The binder covers a patch of a bacterial arsenate reductase family protein where a helical stretch lies beside a strand. The helical side offers backbone groups and polar side chains around a leucine, while the strand presents a tryptophan, a valine and an arginine. The binder is a nanobody, numbered sequentially along its chain rather than by an antibody convention. All structures and outcomes here are computed: a prediction of the interface, not an experiment, settles each comparison.

Target: MVIIYGVPQCQKTRRTKTLLEEHGIEYKFVNVKKQPINREELKKIVDQLGLQNVLNSKGPTFRKLGLKERNLDEEELFKWLLKEQGMINRPLIKNGDRYWVGFDEQGILNFIK

Starting binder: EVQLVESGGGLVQAGGSLRLSCAASGFTVSRYQMDWYRQAPGKQRVVVASIGVRGPILYSNSVKGRFTISRDNAKNTVYLQMNSLKPEDTAVYYCAAFIKDADTGTIRNYWGQGTQVTVSS

In the starting design, the first lead, the binder's CDR2 loop forms backbone hydrogen bonds with target Asp47 and Gln48. CDR1 reaches target Gln48, Gln52 and Asn53, and CDR3 lies over target Leu49, Trp100 and Val101.

In the first trial, mutating binder glycine 52 to histidine, phenylalanine 98 to tryptophan and aspartate 103 to tryptophan is predicted to weaken binding greatly. Phe98 in CDR3 had rested against target Leu49 and Trp100, whereas the other two residues only grazed the surface. All three side chains grow, so crowding is plausible, but the variant cannot be placed reliably on the target.

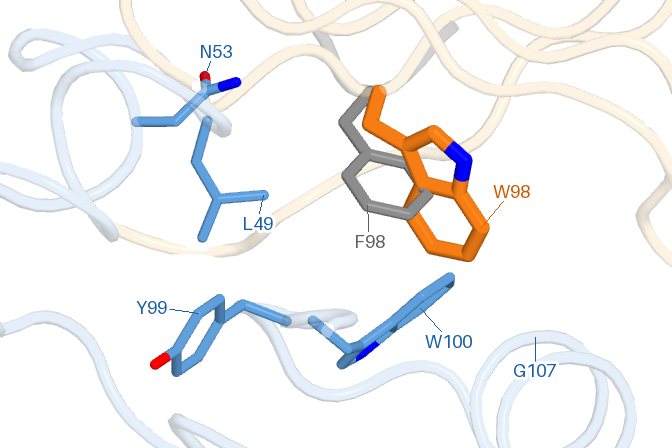
Binder phenylalanine 98 (gray) to tryptophan (orange), overlaid on the lead's pose, with target Leu49, Asn53 and Trp100 (blue). Only one of the repeated predictions is pictured each time, with dashes for its possible hydrogen bonds; the discussion ignores those that don't recur across predictions.

With tyrosine 59 to tryptophan and lysine 100 to isoleucine, the binder is expected to hold the target far less firmly. Tyr59 in CDR2 had no lasting contact, but Lys100 in CDR3 donated hydrogen bonds to the backbone of target Gln52 and Leu55. An isoleucine side chain cannot do this, which may contribute, although no dependable pose emerges.

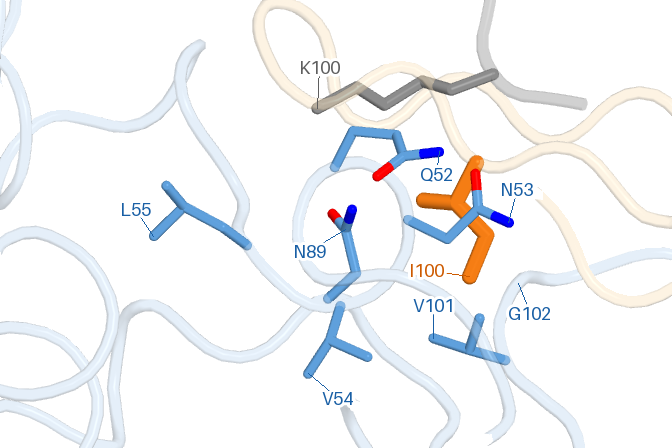
Binder lysine 100 to isoleucine, overlaid on the lead's pose, with target Gln52, Asn53 and Leu55.

For glutamine 33 to threonine and threonine 104 to aspartate, the predicted change in binding is a decrease. Gln33 in CDR1 had lain against target Gln48 and hydrogen-bonded to it, while Thr104 in CDR3 had no regular partner. The variant's placement is uncertain, but threonine may be too short to span the same gap.

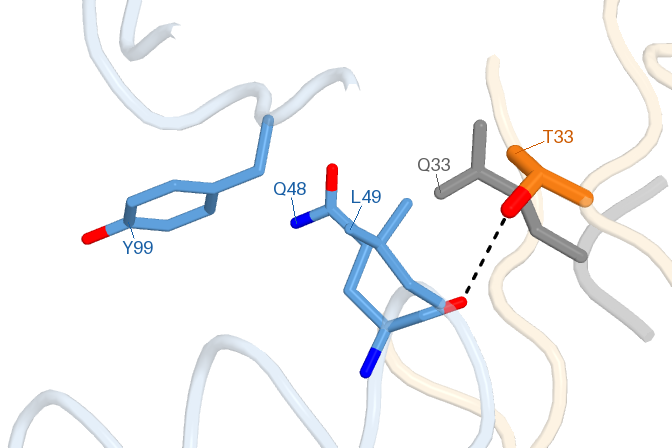
Binder glutamine 33 to threonine, with target Gln48, Leu49 and Tyr99.

When the fourth trial changes serine 50 to aspartate and arginine 54 to glutamate, modelled binding goes down sharply. These CDR2 residues had made a hydrogen bond to target Arg98 and a salt bridge to target Glu74, respectively. No clear pose results. The new glutamate could be repelled by target Asp47 and Glu74, though its effect cannot be separated from the aspartate's.

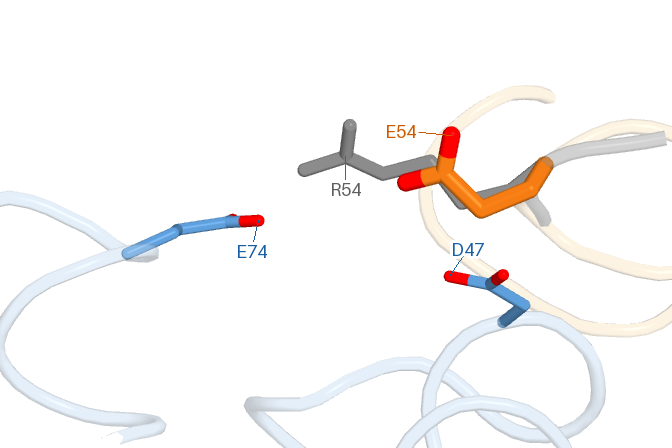
Binder arginine 54 to glutamate, overlaid on the lead's pose, with target Asp47 and Glu74.

Changing glutamine 33 to arginine and phenylalanine 98 to tyrosine in the binder strengthens predicted binding. Arg33 keeps the hydrogen bond to target Gln48, adds packing against Leu49 and reaches the backbone of Tyr99. Its length and hydrogen-bond donors may offset the cost of approaching the like charge of target Arg98. Binder Tyr98 still covers target Leu49 and Trp100 but loses a backbone hydrogen bond to Asn53. Both mutations pass into the current lead.

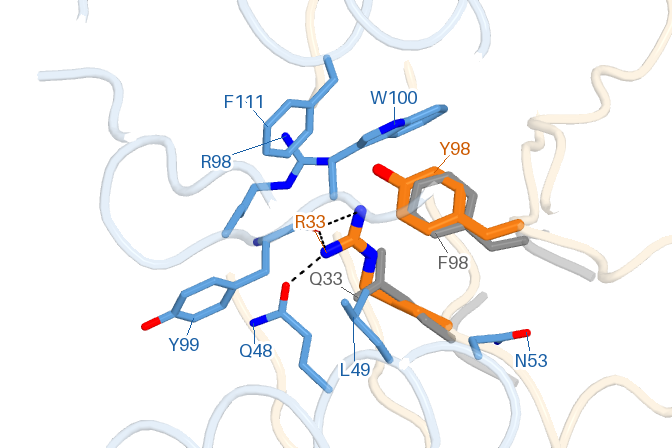
Binder glutamine 33 to arginine and phenylalanine 98 to tyrosine, with target Gln48, Leu49, Arg98, Tyr99 and Trp100.

With tyrosine 32 to phenylalanine and aspartate 35 to serine, both in CDR1, the binder's computed hold is much looser. Tyr32 had leaned on target Asn53, and Asp35 formed a salt bridge with target Arg98. The variant has no trustworthy pose, but removing the negative charge might leave binder Arg33 and target Arg98 poorly compensated.

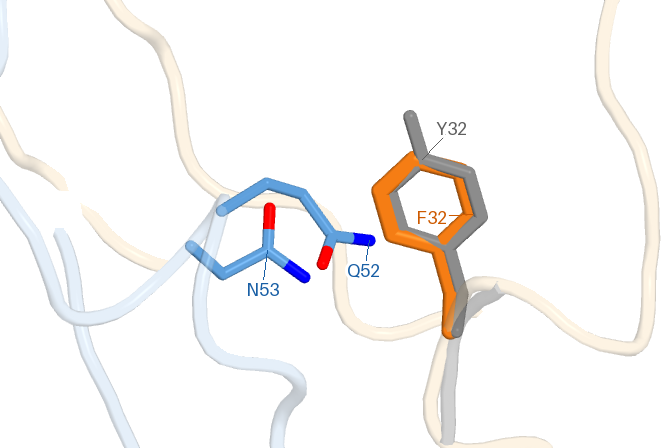
Binder tyrosine 32 to phenylalanine, overlaid on the lead's pose, with target Gln52 and Asn53.

The expected effect of arginine 33 to glutamine and aspartate 35 to tyrosine is a decrease in binding. Binder Gln33 still touches target Gln48 and Leu49, but without the arginine's hydrogen bonds, and binder Tyr35 merely brushes target Arg98 where there was a salt bridge. A new backbone hydrogen bond from binder Leu58 to that arginine apparently does not repay these losses.

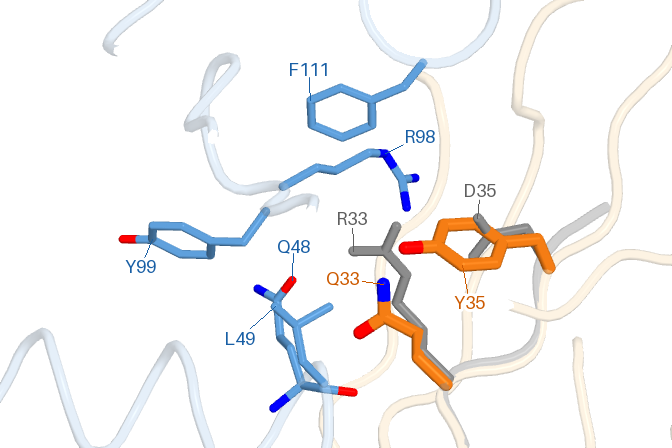
Binder arginine 33 to glutamine and aspartate 35 to tyrosine, with target Gln48, Leu49, Arg98 and Tyr99.

In the eighth trial, with valine 53 to asparagine and asparagine 109 to leucine, predicted binding falls steeply. Val53 in CDR2 had paired its backbone with target Asp47 and Gln48 while nestling against Leu49 and Gly50. Asn109 in CDR3 met target Trp100 and Asp104. A polar amide may suit the valine's niche poorly, though no reliable structure is available to show it.

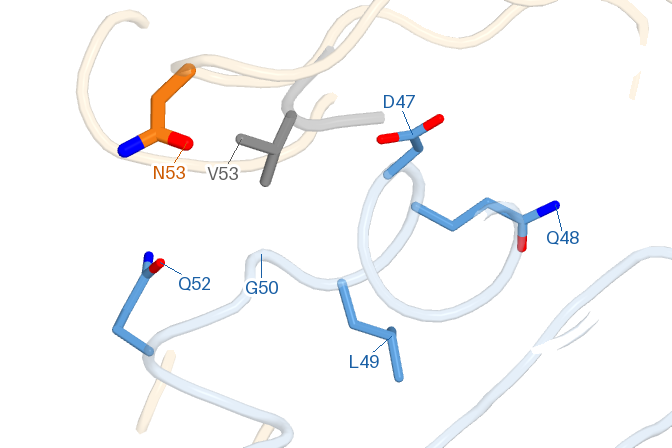
Binder valine 53 to asparagine, with target Asp47, Gln48, Leu49 and Gly50.

Mutating binder serine 50 to glutamate, tyrosine 98 to valine and isoleucine 107 to tyrosine greatly weakens modelled binding and leaves the pose unresolved. Several contacts are at stake: the serine's hydrogen bond to target Arg98, the ring's cover of target Leu49 and Trp100, and the isoleucine's fit against target Asn53 and Val101. Valine probably fills the ring's space incompletely, but any of the mutations could be responsible.

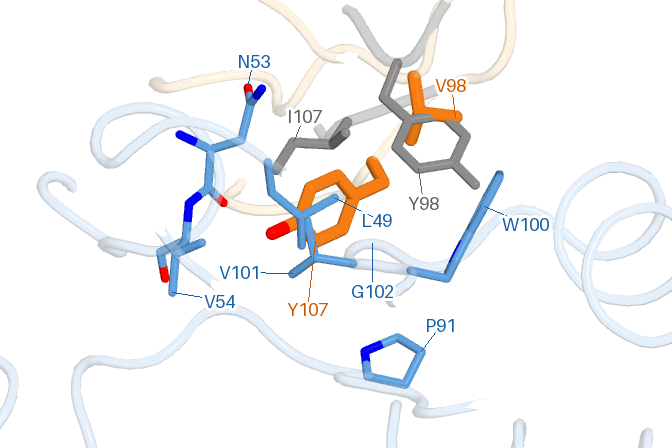
Binder isoleucine 107 to tyrosine and tyrosine 98 to valine, overlaid on the lead's pose, with target Leu49, Asn53, Trp100 and Val101.

With valine 53 to asparagine, tyrosine 98 to tryptophan and threonine 106 to tyrosine, the binder is predicted to grip far less firmly, in no definite orientation. Thr106 in CDR3 had no persistent contact, so suspicion falls on the other two positions, which both adjoin target Leu49. Added polarity at one and a larger ring at the other may disturb that packing.

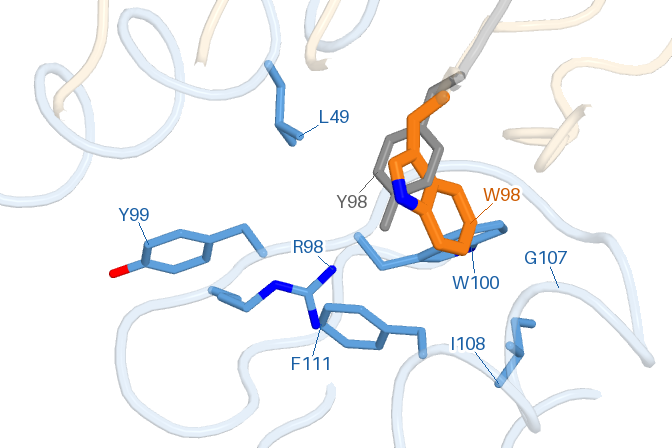
Binder tyrosine 98 to tryptophan, overlaid on the lead's pose, with target Leu49, Tyr99 and Trp100.

For valine 53 to glutamine and tyrosine 98 to serine, the computed change in binding is a large decrease. The same two binder positions now both carry polar side chains, and serine is much smaller than the ring it replaces. Target Leu49 and Trp100 would presumably lose nonpolar cover, although the new contacts cannot be established.

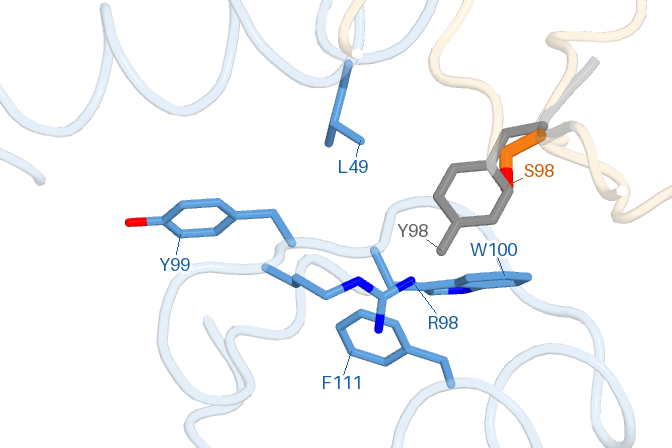
Binder tyrosine 98 to serine, overlaid on the lead's pose, with target Leu49 and Trp100.

When the twelfth trial changes aspartate 35 to leucine, arginine 54 to asparagine and tyrosine 98 to tryptophan, expected binding drops a long way. Leucine cannot keep the salt bridge to target Arg98, nor asparagine those to target Asp47 and Glu74, and tryptophan may crowd target Leu49 and Trp100. With no credible pose and three simultaneous mutations, the loss cannot be assigned to any one.

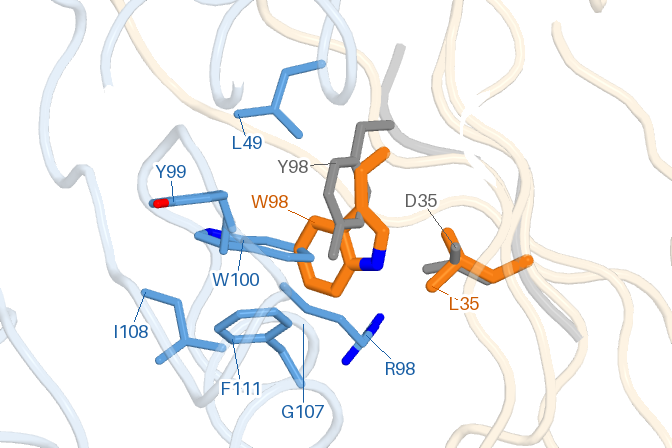
Binder tyrosine 98 to tryptophan and aspartate 35 to leucine, overlaid on the lead's pose, with target Leu49, Arg98 and Trp100.

Changing alanine 102 to tyrosine and asparagine 109 to leucine in the binder's CDR3 weakens predicted binding. Tyr102 gains a backbone hydrogen bond to target Lys58, while Leu109 stays against target Trp100 but loses the backbone hydrogen bond to Asp104. This exchange of contacts does not clearly explain the decline.

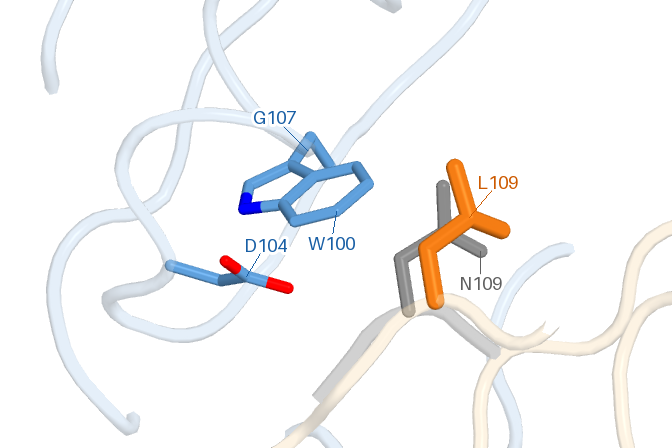
Binder asparagine 109 to leucine, with target Trp100, Asp104 and Gly107.

With glycine 52 to glutamine and isoleucine 107 to tyrosine, the modelled hold on the target is far weaker. Gly52 in CDR2 had skimmed target Asp47 and Gln48, and Ile107 in CDR3 sat against target Asn53 and Val101. Either site may lack room for a larger side chain, but the complex is too uncertain to tell.

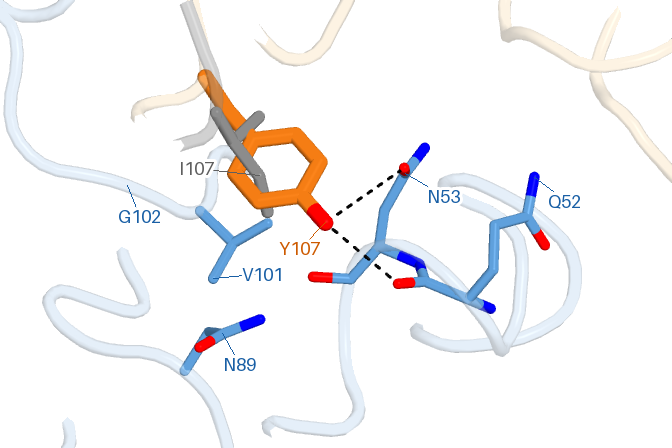
Binder isoleucine 107 to tyrosine, with target Asn53, Val101 and Gly102.

For arginine 54 to asparagine and tyrosine 98 to phenylalanine, the predicted change in binding is a large increase. Binder Asn54 gives up the salt bridges but keeps its backbone pairing with target Asp47 and adds a side-chain hydrogen bond to it. Binder Phe98 reaches target Val101 as well as Leu49 and Trp100, and regains the backbone hydrogen bond to Asn53. This nonpolar patch may prefer a ring without a hydroxyl, although neither mutation is tested alone. Both join Arg33 in the current lead.

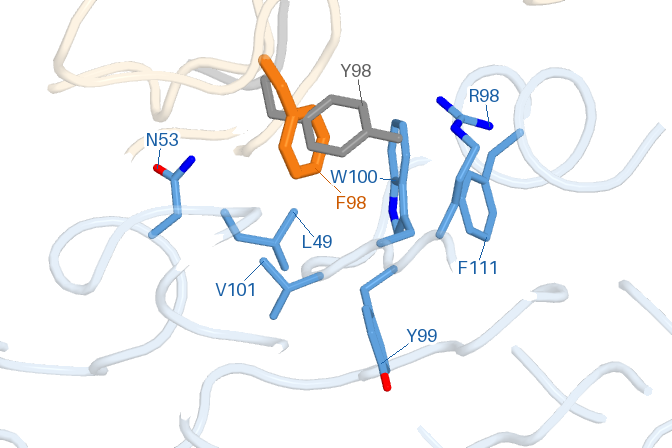
Binder tyrosine 98 to phenylalanine, with target Leu49, Asn53, Trp100 and Val101.

In the sixteenth trial, with glycine 52 to phenylalanine and proline 56 to glutamate, computed binding goes down markedly. Binder Phe52 settles against target Gln48, but Glu56 loses the proline's contacts with target Asp47 and Gln48, and binder Asn54 loses its side-chain hydrogen bond. The added bulk may shift CDR2, and a carboxylate is probably unwelcome near target Asp47.

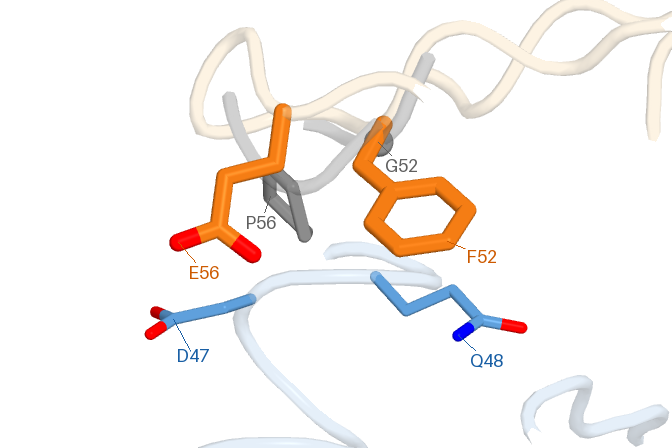
Binder glycine 52 to phenylalanine and proline 56 to glutamate, with target Asp47 and Gln48.

Mutating binder tyrosine 32 to glutamine, asparagine 54 to glycine and isoleucine 99 to methionine is predicted to strengthen binding. Gln32 and Met99, like their predecessors, only graze target Asn53. Binder Gly54 retains the backbone hydrogen bond to target Asp47, which needs no side chain. Glycine might ease the loop's conformation, but contacts are lost here and elsewhere, and they do not account for the gain. All three mutations enter the current lead.

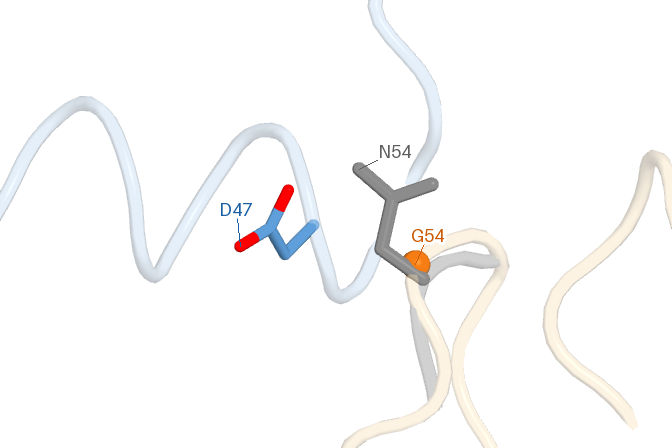
Binder asparagine 54 to glycine, with target Asp47.

With phenylalanine 98 to glycine and asparagine 109 to aspartate, the binder is expected to hold much less firmly and finds no settled pose. Glycine removes the entire ring that covered target Leu49, Trp100 and Val101, which seems the likelier cause. Binder Asn109 was only lightly touching target Trp100, though a charge there could also carry a cost.

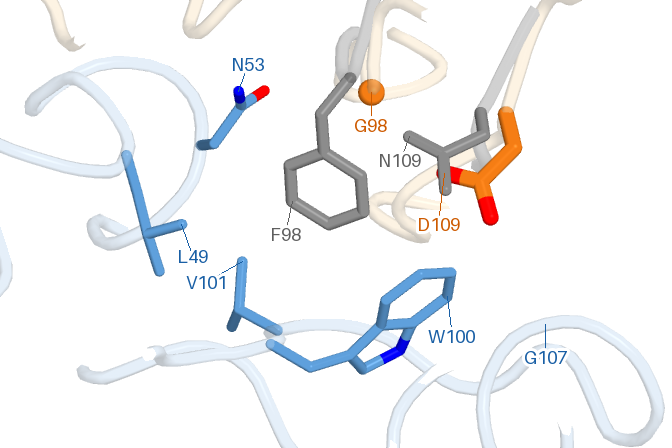
Binder phenylalanine 98 to glycine and asparagine 109 to aspartate, overlaid on the lead's pose, with target Leu49, Trp100 and Val101.

The modelled effect of arginine 33 to alanine, glycine 52 to threonine and asparagine 109 to tryptophan is a large decrease in binding. Alanine cannot supply the arginine's hydrogen bonds to target Gln48 and Tyr99, while the other mutations add bulk near target Asp47 and Trp100. Each could contribute, and the variant's position on the target remains undetermined.

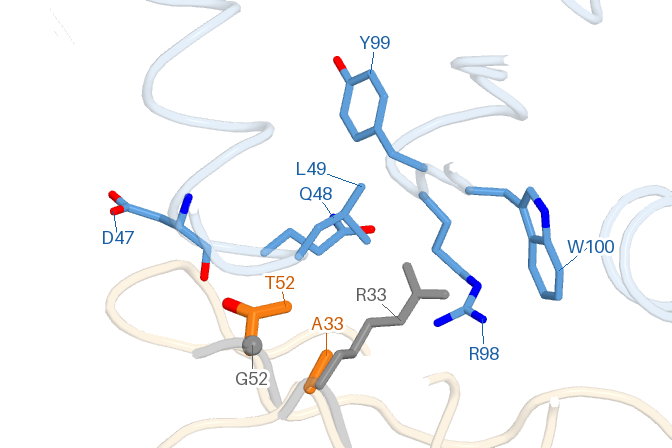
Binder arginine 33 to alanine and glycine 52 to threonine, overlaid on the lead's pose, with target Asp47, Gln48, Leu49 and Tyr99.

The best design of the series is that of the seventeenth trial. It differs from the start by Gln32, Arg33, Gly54 and Met99, and is predicted to bind far better, with a confidently modelled interface.

Final binder: EVQLVESGGGLVQAGGSLRLSCAASGFTVSRQRMDWYRQAPGKQRVVVASIGVGGPILYSNSVKGRFTISRDNAKNTVYLQMNSLKPEDTAVYYCAAFMKDADTGTIRNYWGQGTQVTVSS

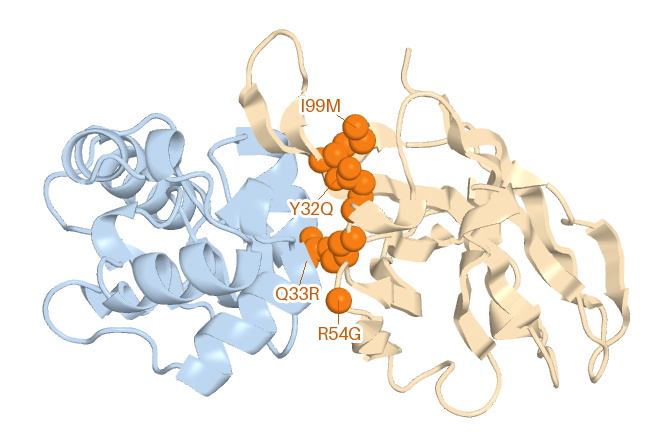
The whole final complex, with the target pale blue, the binder pale orange and the side chains that differ from the start as orange spheres.

Against this target, the predictions favor a nonpolar center supplied by CDR3: phenylalanine at binder position 98 over target Leu49, Trp100 and Val101, and isoleucine at 107 against target Asn53 and Val101. Beside it they favor a long hydrogen-bond donor, arginine, at binder position 33, reaching target Gln48 and the backbone of Tyr99. Target Arg98 is met by the negative charge of binder Asp35, the hydroxyls of binder Tyr37 and Ser50, and packing from binder Val47. Along target Asp47 and Gln48, recognition relies largely on the binder's backbone, and the preferred CDR2 is compact, with Gly52, Val53, Pro56 and a small neutral residue at 54, where salt bridges appear dispensable.

Predicted binding is poorer in variants that put tryptophan or a small residue at binder position 98, enlarge Gly52 or Ile107, make Val53 polar, remove the charge of Asp35, replace Lys100 or Asn109, or place acids at 50, 54 or 56. Because every mutation comes in combination with others, these are patterns to avoid rather than separately established effects.